# Designing a helical minibinder against YabA: a walk through the substitutions

The most distinctive residue on this target's binding surface is a phenylalanine, the only one there, set among leucines, valines, isoleucines and a good many charged side chains. The target is YabA, a DNA replication initiation control protein from Limosilactobacillus, and the sequence used may be just one domain of it.

Target sequence: MFANQRAKLATLKNQVLALKTSTAQLAQNTKRLQTEVAHLSPVVSDLQAEVSRFQTKIAPHVEKIQAVLKTVQERQQ

Starting binder, 78 residues: MSEEEKEELREELEEILEFVEEAREKADEAAAEVLEALKRSDSKIPAERKRAIIEILVLILSDTDRAHRLVVEMLKEL

In silico complex, binder last:
Amino acid sequence: MFANQRAKLATLKNQVLALKTSTAQLAQNTKRLQTEVAHLSPVVSDLQAEVSRFQTKIAPHVEKIQAVLKTVQERQQ
Amino acid sequence: MSEEEKEELREELEEILEFVEEAREKADEAAAEVLEALKRSDSKIPAERKRAIIEILVLILSDTDRAHRLVVEMLKEL
């Protein structure tokens, strides 16, 4: 009858994992962008600078999200 | 889950929402700047690399959007 609470916990755990995955994909794709641009010649330095600035803007937010999610996951254990 | 644990989780998800919203805003701004730089360098970049850069930008924006939707959904159901 009250399997509801167990189902809600499983759903929450899956949602936390999905959020962790999306955040990791963001970090990975930002790194991929930097890699794709890093092999270009200096003649495209304007593009390289903009991609570097992009990574700098995103990385702190990714790190903060990952830190909070780590705490949430540890409490779920 | 106790009411204390639910409230602690709510506060954490609200903090994550704030970071995700800021990340989305910054990603939108930076993607526009990268696209403008890509346009200025268009003739100097092989077509396949340009396409890969655009595809990765789309994935980045999709990643932030998905993270935002997940956090909003979790807060609604909590």
């Amino acid at each position: 009858m009250f399997a509801n609470q167990r189902a809600k916990l499983a759903t929450l755990k899956n949602q936390v994992l999905a959020l962790k995955t999306s955040t990791a994909q963001l970090a990975q794709n930002t790194k991929r962008l930097q890699t794709e641009v890093a092999h270009l010649s200096p003649v495209v330095s304007d593009l390289q600078a903009e991609v570097s600035r992009f990574q700098t803007k995103i990385a702190p937010h990714v790190e903060k999200i990952q830190a909070v999610l780590k705490t949430v996951q540890e409490r779920q254990q | 889950m106790s009411e204390e644990e639910k409230e602690e989780l709510r506060e954490e998800l609200e903090e994550i929402l704030e970071f995700v919203e800021e990340a989305r805003e910054k990603a939108d701004e930076a993607a526009a700047e990268v696209l403008e730089a890509l346009k200025r360098s268009d003739s100097k970049i092989p077509a396949e690399r340009k396409r890969a850069i655009i595809e990765i930008l789309v994935l980045i924006l999709s990643d932030t959007d998905r993270a935002h939707r997940l956090v909003v959904e979790m807060l609604k159901e909590l």

That phenylalanine is Phe54 of the target. In the starting model, the binder's Ala27, Ala30 and Ile60 all sat against it. Binder helix 1 ran along the later part of the target, with Ile16 against Leu19, Ile65, Val68 and Leu69, while Glu8 and Glu12 both formed salt bridges to target Arg75. Binder helix 2 covered the earlier part, where Ile53, Ile56 and Ile60 met target residues around Leu33, and Asp63 bonded to Asn29 and to the backbone of Leu26.

Nothing here was tested at the bench: the structures are computed, and every effect on binding is a model's prediction. Each design below was built on the current lead and compared with it.

## 1. L70I and E73L

Both substitutions were in binder helix 2. Leu70 rested against target Ala18 and Leu19, and Glu73 made only slight contact with target Gln15. Engineered into the current lead, the pair was predicted to preserve binding, so the lead stayed as it was. Ile70 kept both of its neighbors, and Leu73 touched Gln15 as lightly as the glutamate had. Isoleucine and leucine are similar in size and greasiness, which probably explains the quiet result at position 70.

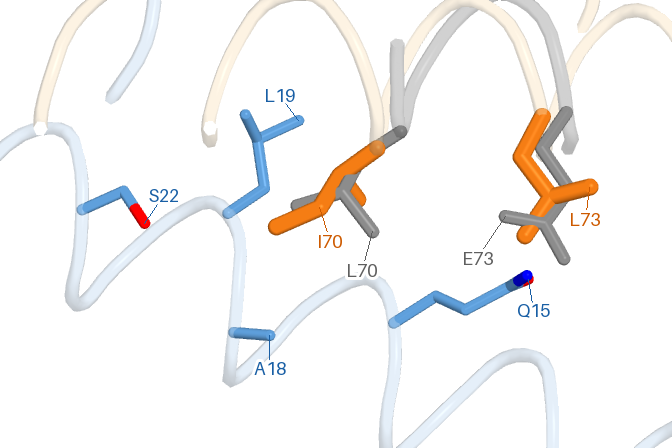
Close-up of L70I and E73L, with the old side chains in gray, the new ones in orange and target residues Gln15, Ala18, Leu19 and Ser22 in blue. Dashes in these pictures mark polar contacts in a single prediction; the discussion ignores those that don't recur across predictions.

## 2. E77P

Glu77, near the end of binder helix 2, hydrogen-bonded to target Gln15. Relative to the current lead, E77P probably bound the same, and it was not carried forward. Pro77 had no lasting contact with the target, although binder Glu33 now lay against target Glu50. The lost hydrogen bond was presumably worth little in the model.

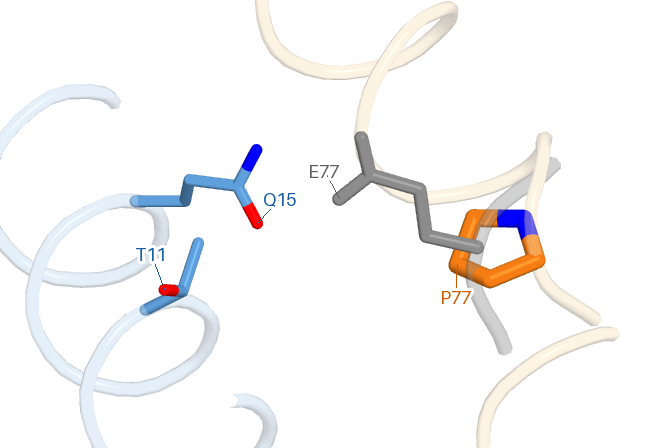
Close-up of E77P, with target residues Thr11 and Gln15.

## 3. M1Y and T64I

Met1, at the loose start of the binder, brushed target Leu9 and Leu12. Thr64, in helix 2, sat against target Leu26. With M1Y and T64I, the binder was predicted to hold the target just as before, and the lead did not change. Tyr1 settled on Leu9 and Ile64 stayed on Leu26. Elsewhere, binder Val34 and Leu57 reached Phe54, and Ile56 reached Glu36. The contacts don't explain why these additions brought no predicted gain.

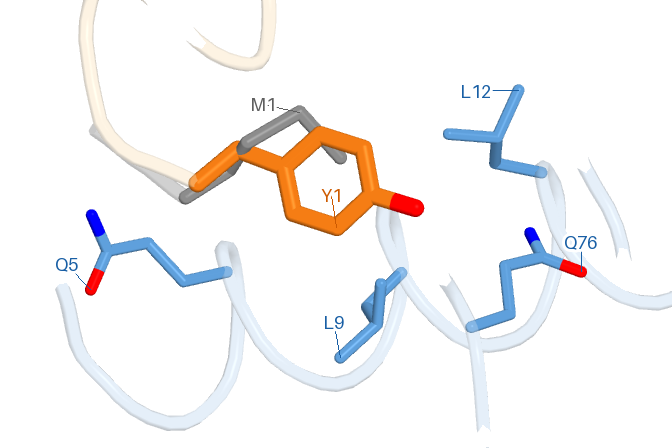
Close-up of M1Y, with target residues Gln5, Leu9, Leu12 and Gln76.

## 4. D63N and E77L

Asp63 touched target Gln25 and Leu26, with hydrogen bonds to Asn29 and to the backbone of Leu26. Glu77 still had its hydrogen bond to Gln15. The D63N and E77L variant was a keeper, predicted to bind the target better, and both substitutions were carried forward. Asn63 kept the earlier contacts and added a hydrogen bond to Gln25, while binder Arg66 lost its own bond to that residue. Leu77 moved onto target Thr11 and Leu12. An uncharged amide and a greasy side chain both seem suited to these neighbors, but the two arrived together, so neither can be given the credit.

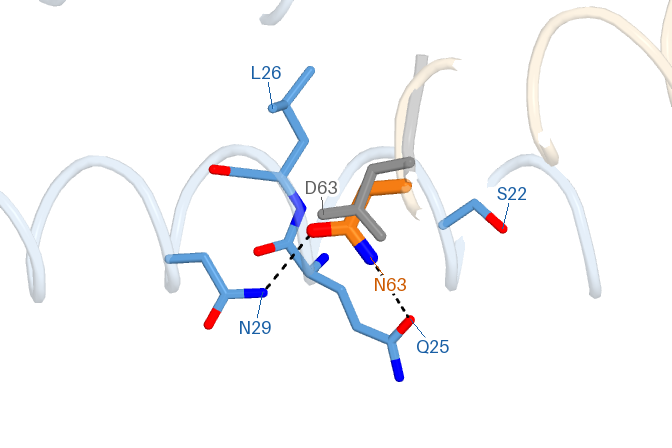
Close-up of D63N, with target residues Ser22, Gln25, Leu26 and Asn29.

## 5. F19W and E73K

Phe19, in binder helix 1, lay against target His61, Lys64 and Ile65. Glu73 still made only slight contact with Gln15. Put into the current lead, F19W and E73K were predicted to leave binding unchanged, and neither was kept. Trp19 held the same three residues and added Val68, while Lys73 touched Gln15 no more than before. Around them, contacts were traded: binder Leu9 gained Leu12, but Val20 lost Ile65 and Glu12 lost Val72. That exchange may be why the larger ring brought no net gain.

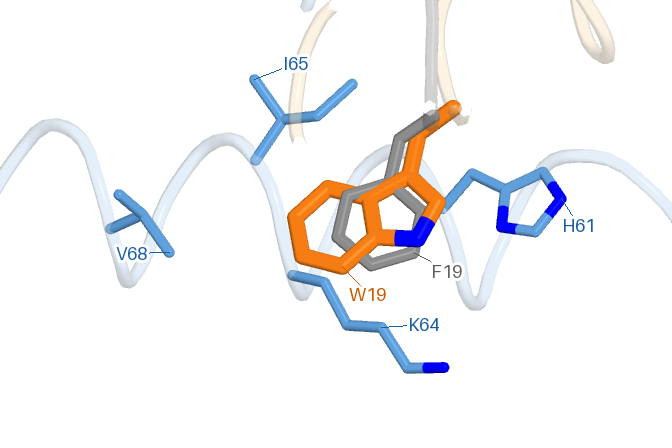
Close-up of F19W, with target residues His61, Lys64, Ile65 and Val68.

## 6. A37I

Ala37, late in binder helix 1, made a small contact with target Leu47. Relative to the current lead, A37I probably bound about the same, so alanine stayed. Ile37 was big enough to reach Asp46 and Glu50 as well as Leu47. Those two extra neighbors are acidic, and a greasy side chain probably gains little from them. Asn63 also lost its hydrogen bond to Gln25 in this model.

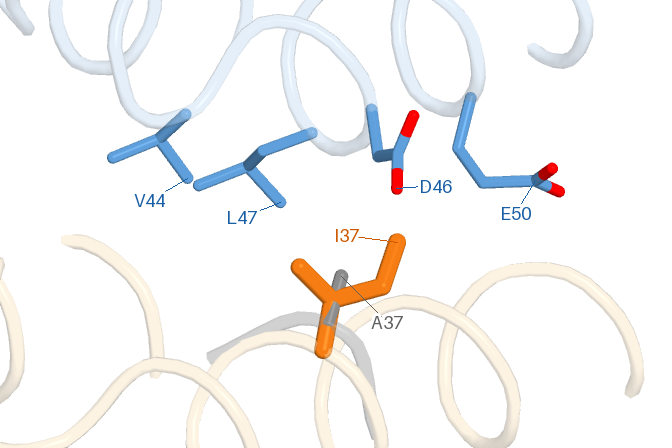
Close-up of A37I, with target residues Val44, Asp46, Leu47 and Glu50.

## 7. N63H

This design went back to position 63, where Asn63 of the lead hydrogen-bonded to target Gln25, Asn29 and the backbone of Leu26. With N63H, the binder was expected to hold the target less avidly, and the substitution was dropped. His63 turned to Ser22, making a hydrogen bond there and keeping some contact with Gln25, but its links to Leu26 and Asn29 were gone. The bulkier ring probably could not replace the set of polar contacts that asparagine had made.

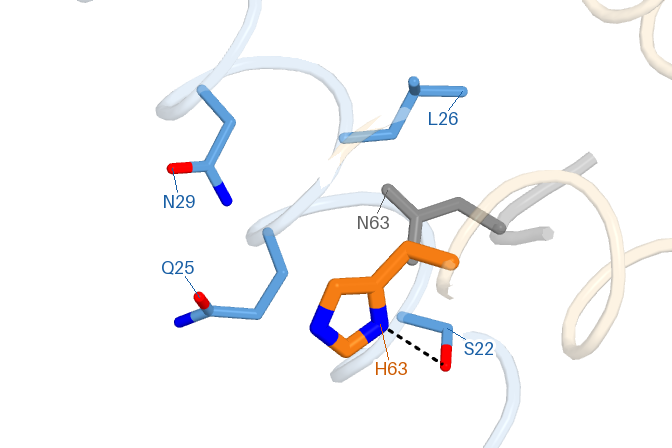
Close-up of N63H, with target residues Ser22, Gln25, Leu26 and Asn29.

## 8. A52K and I56L

Ala52 only grazed target Glu36, while Ile56 sat among Asn29, Arg32 and Leu33; both are in binder helix 2. The A52K and I56L variant was predicted to bring no gain and no loss, and the lead stood. Lys52 now lay against Glu36, an oppositely charged partner, though no salt bridge formed in the model. Leu56 kept all three of its neighbors, as might be expected from a side chain of the same size.

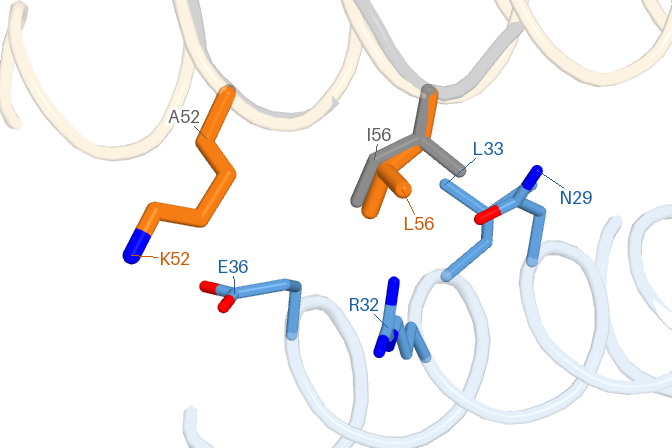
Close-up of I56L and A52K, with target residues Asn29, Arg32, Leu33 and Glu36.

## 9. E12S

Glu12, in binder helix 1, lay against target Val68 and Val72 and formed a salt bridge with Arg75. Engineered into the current lead, E12S was predicted to tighten binding by a large margin, and it was carried forward. The binder shifted on the target. Ser12 now met His61 and Ile65, with a hydrogen bond to His61, and binder Glu5 took over the salt bridge to Arg75 from both Glu8 and Glu12. A small, uncharged side chain probably fits this spot better, but how much of the gain came from the serine itself and how much from the new pose can't be separated.

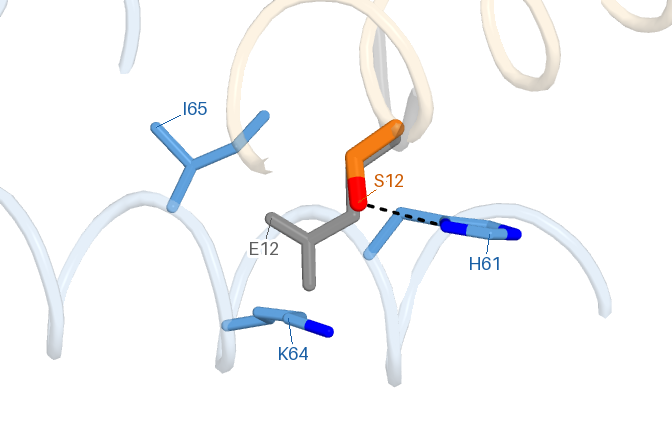
Close-up of E12S, with the old binder laid onto the new pose and target residues His61, Lys64 and Ile65.

## 10. F19H and L70I

After the shift, Phe19 sat on target Phe54, Lys57 and Ile58, and Leu70 touched Gln15, Ala18 and Leu19. Relative to the current lead, F19H with L70I probably bound the same, and neither was adopted. Both new side chains kept every neighbor of the old ones. The backbone of binder Leu77 gained a hydrogen bond to Lys8, while Met74 lost Leu19. Histidine is also a flat aromatic ring, which may be why it was tolerated.

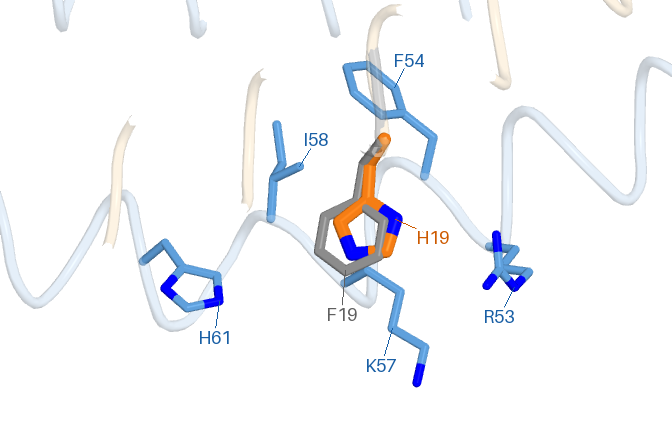
Close-up of F19H, with target residues Arg53, Phe54, Lys57, Ile58 and His61.

## 11. F19Y and L59M

Position 19 came up again, still phenylalanine in the lead, along with Leu59 of helix 2, which rested on target Asn29. With F19Y and L59M, the binder may well have held the target just as before, according to the model, and the lead was unchanged. Tyr19 kept Phe54, Lys57 and Ile58, and Met59 kept Asn29. Tyrosine differs from phenylalanine by a single hydroxyl, so a small effect is unsurprising.

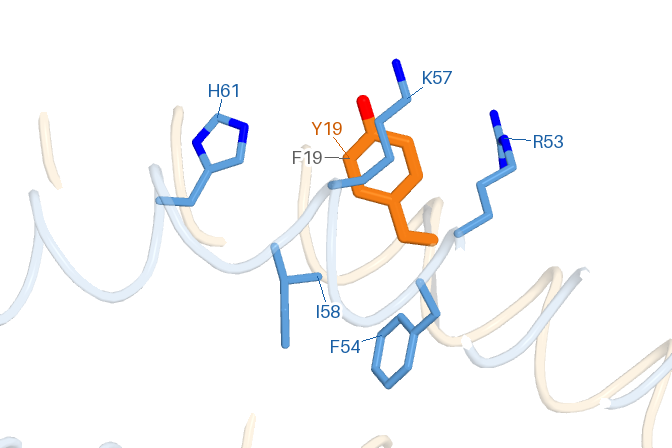
Close-up of F19Y, with target residues Arg53, Phe54, Lys57, Ile58 and His61.

## 12. A23V and R49K

Ala23, in binder helix 1, touched target Phe54. Arg49, in helix 2, formed a salt bridge with Glu36 and a hydrogen bond to that residue's backbone. The A23V and R49K variant was a keeper, predicted to bind better, and both substitutions joined the lead. Val23 reached Leu26, Glu50 and Val51 as well as Phe54. Lys49 still lay against Glu36 but without the salt bridge or the hydrogen bond. The fuller greasy contact at position 23 is the likelier source of the gain, though no design tested it alone.

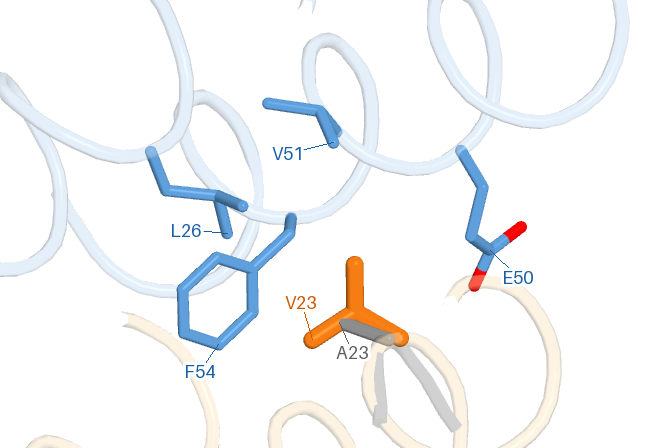
Close-up of A23V, with target residues Leu26, Glu50, Val51 and Phe54.

## 13. E73Q

In the new pose, Glu73 hydrogen-bonded to target Gln15. Put into the current lead, E73Q was predicted to preserve binding, and glutamate stayed. Gln73 made the same hydrogen bond. Glutamine is close to glutamate in size and also polar, so the charge itself seems to have mattered little here.

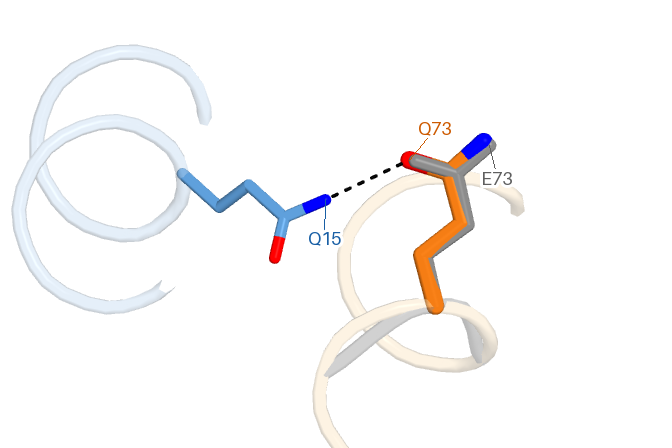
Close-up of E73Q, with target residue Gln15.

## 14. K26S and A30I

Lys26 lay along target Asp46, Leu47 and Glu50, and Ala30 fitted against Val43 and Leu47, both in binder helix 1. Relative to the current lead, K26S with A30I probably bound far worse, and both were dropped. The binder shifted again: Ser26 met Phe54, Ile30 met Glu50, Val51 and Phe54, and the salt bridge to Arg75 passed from Glu5 back to Glu8. Removing a positive charge that sat beside two acids probably hurt, but the bulkier residue at 30 may share the blame.

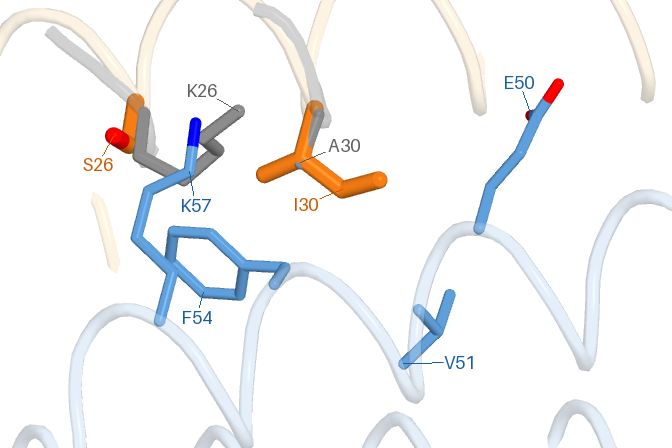
Close-up of K26S and A30I, with the old binder laid onto the new pose and target residues Glu50, Val51, Phe54 and Lys57.

## 15. R66E

Arg66, in binder helix 2, rested on target Ser22. With R66E, the binder was predicted to grip the target as well as before, and arginine stayed. Glu66 had only a faint contact with Ser22, while Asn63 regained a hydrogen bond to Gln25. Serine carries no charge, so reversing the charge opposite it probably cost little.

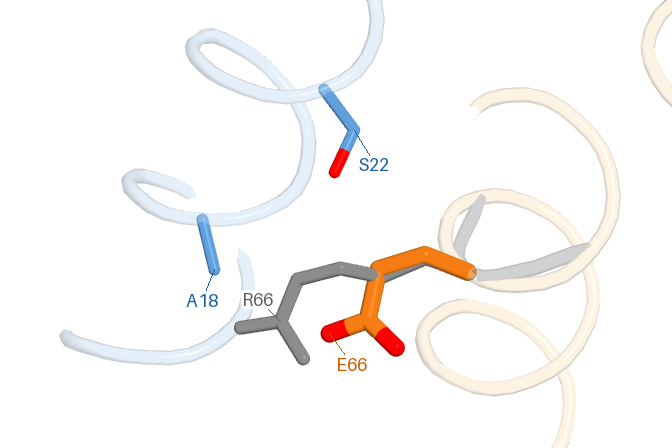
Close-up of R66E, with target residues Ala18 and Ser22.

## 16. S12Y and V20F

Ser12 held its hydrogen bond to target His61 and also touched Ile65. Val20, further along helix 1, sat on Phe54. The S12Y and V20F variant was a drop, predicted to bind worse. Tyr12 covered His61, Lys64 and Ile65 but lost the hydrogen bond, and Phe20 stayed on Phe54. Nearby, Ile16 let go of Leu19 and Glu22 lost its salt bridge to Arg53. Two larger side chains probably crowded this face of the helix, though which one did more harm is unknown.

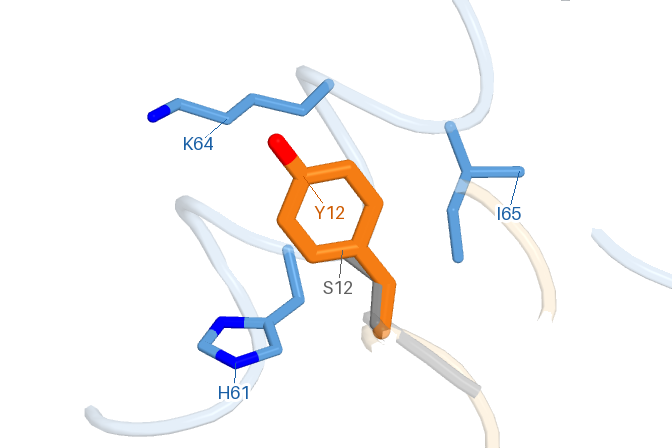
Close-up of S12Y, with target residues His61, Lys64 and Ile65.

## 17. E22I

Glu22, in binder helix 1, formed a salt bridge with target Arg53 but also sat near the like-charged Glu50. Engineered into the current lead, E22I was predicted to leave binding as it was, and glutamate stayed. Ile22 rested on Glu50 and made no salt bridge. Losing the attraction to Arg53 and the repulsion from Glu50 together may have roughly cancelled out.

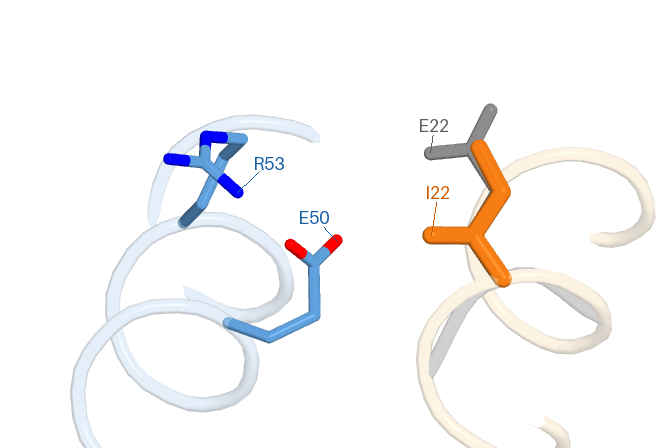
Close-up of E22I, with target residues Glu50 and Arg53.

## 18. R24K and L78V

Arg24, in helix 1, had no lasting contact with the target, and Leu78, the binder's last residue, only skimmed Leu12. Relative to the current lead, R24K with L78V probably bound the same, and neither was kept. Lys24 also stayed clear of the target, while Val78 sat more firmly on Leu12. One change kept the same charge away from the interface and the other swapped similar greasy residues, so little effect would be expected.

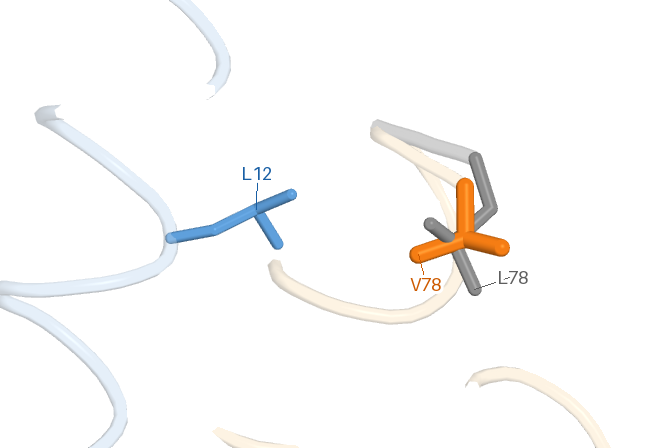
Close-up of L78V, with target residue Leu12.

## The best design and what this target wanted

The overall best was the lead set by the twelfth design, carrying D63N, E77L, E12S, A23V and R49K. It was predicted to bind far better than the starting binder.

Final binder sequence: MSEEEKEELRESLEEILEFVEEVREKADEAAAEVLEALKRSDSKIPAEKKRAIIEILVLILSNTDRAHRLVVEMLKLL

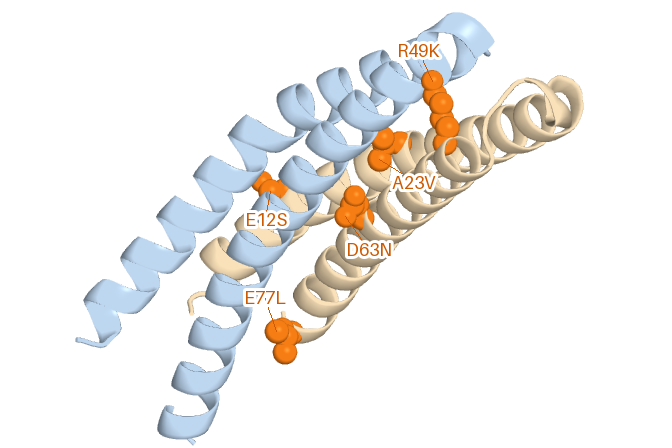
The whole final complex, with the target in pale blue, the binder in pale orange and the side chains that differ from the start shown as orange spheres.

On helix 1, the predictions favored a small polar residue at position 12, beside His61 and Ile65. Serine alone gave the largest predicted gain, and tyrosine, tested together with V20F, lost ground. They also favored a compact greasy residue at 23, where valine filled the space around Phe54, although it arrived with R49K. Position 19 accepted any of the aromatic side chains tried against Phe54, Lys57 and Ile58, always with a second change alongside. Lys26, near Asp46 and Glu50, and the small Ala30 looked best left alone, since replacing both was predicted to be very costly. Glu5 was worth keeping for its salt bridge to Arg75.

On helix 2, the predictions favored asparagine at 63, where it bonded to Asn29 and the backbone of Leu26; histidine there was predicted to be worse. A greasy residue at 77, near Thr11 and Leu12, came in with that asparagine and may have helped. Ile53, Ile56 and Ile60 supplied the greasy contact around Leu33, and leucine served equally well at 56. Positions 66, 70 and 73 tolerated every change tried, so they offered freedom more than gain.

What the predictions advised against was bulk at position 12, a ring in place of Asn63, and the loss of positive charge near Asp46 and Glu50, the last with some doubt because A30I came with it. Extra contact alone was a poor guide: A37I touched more of the target and was predicted to gain nothing.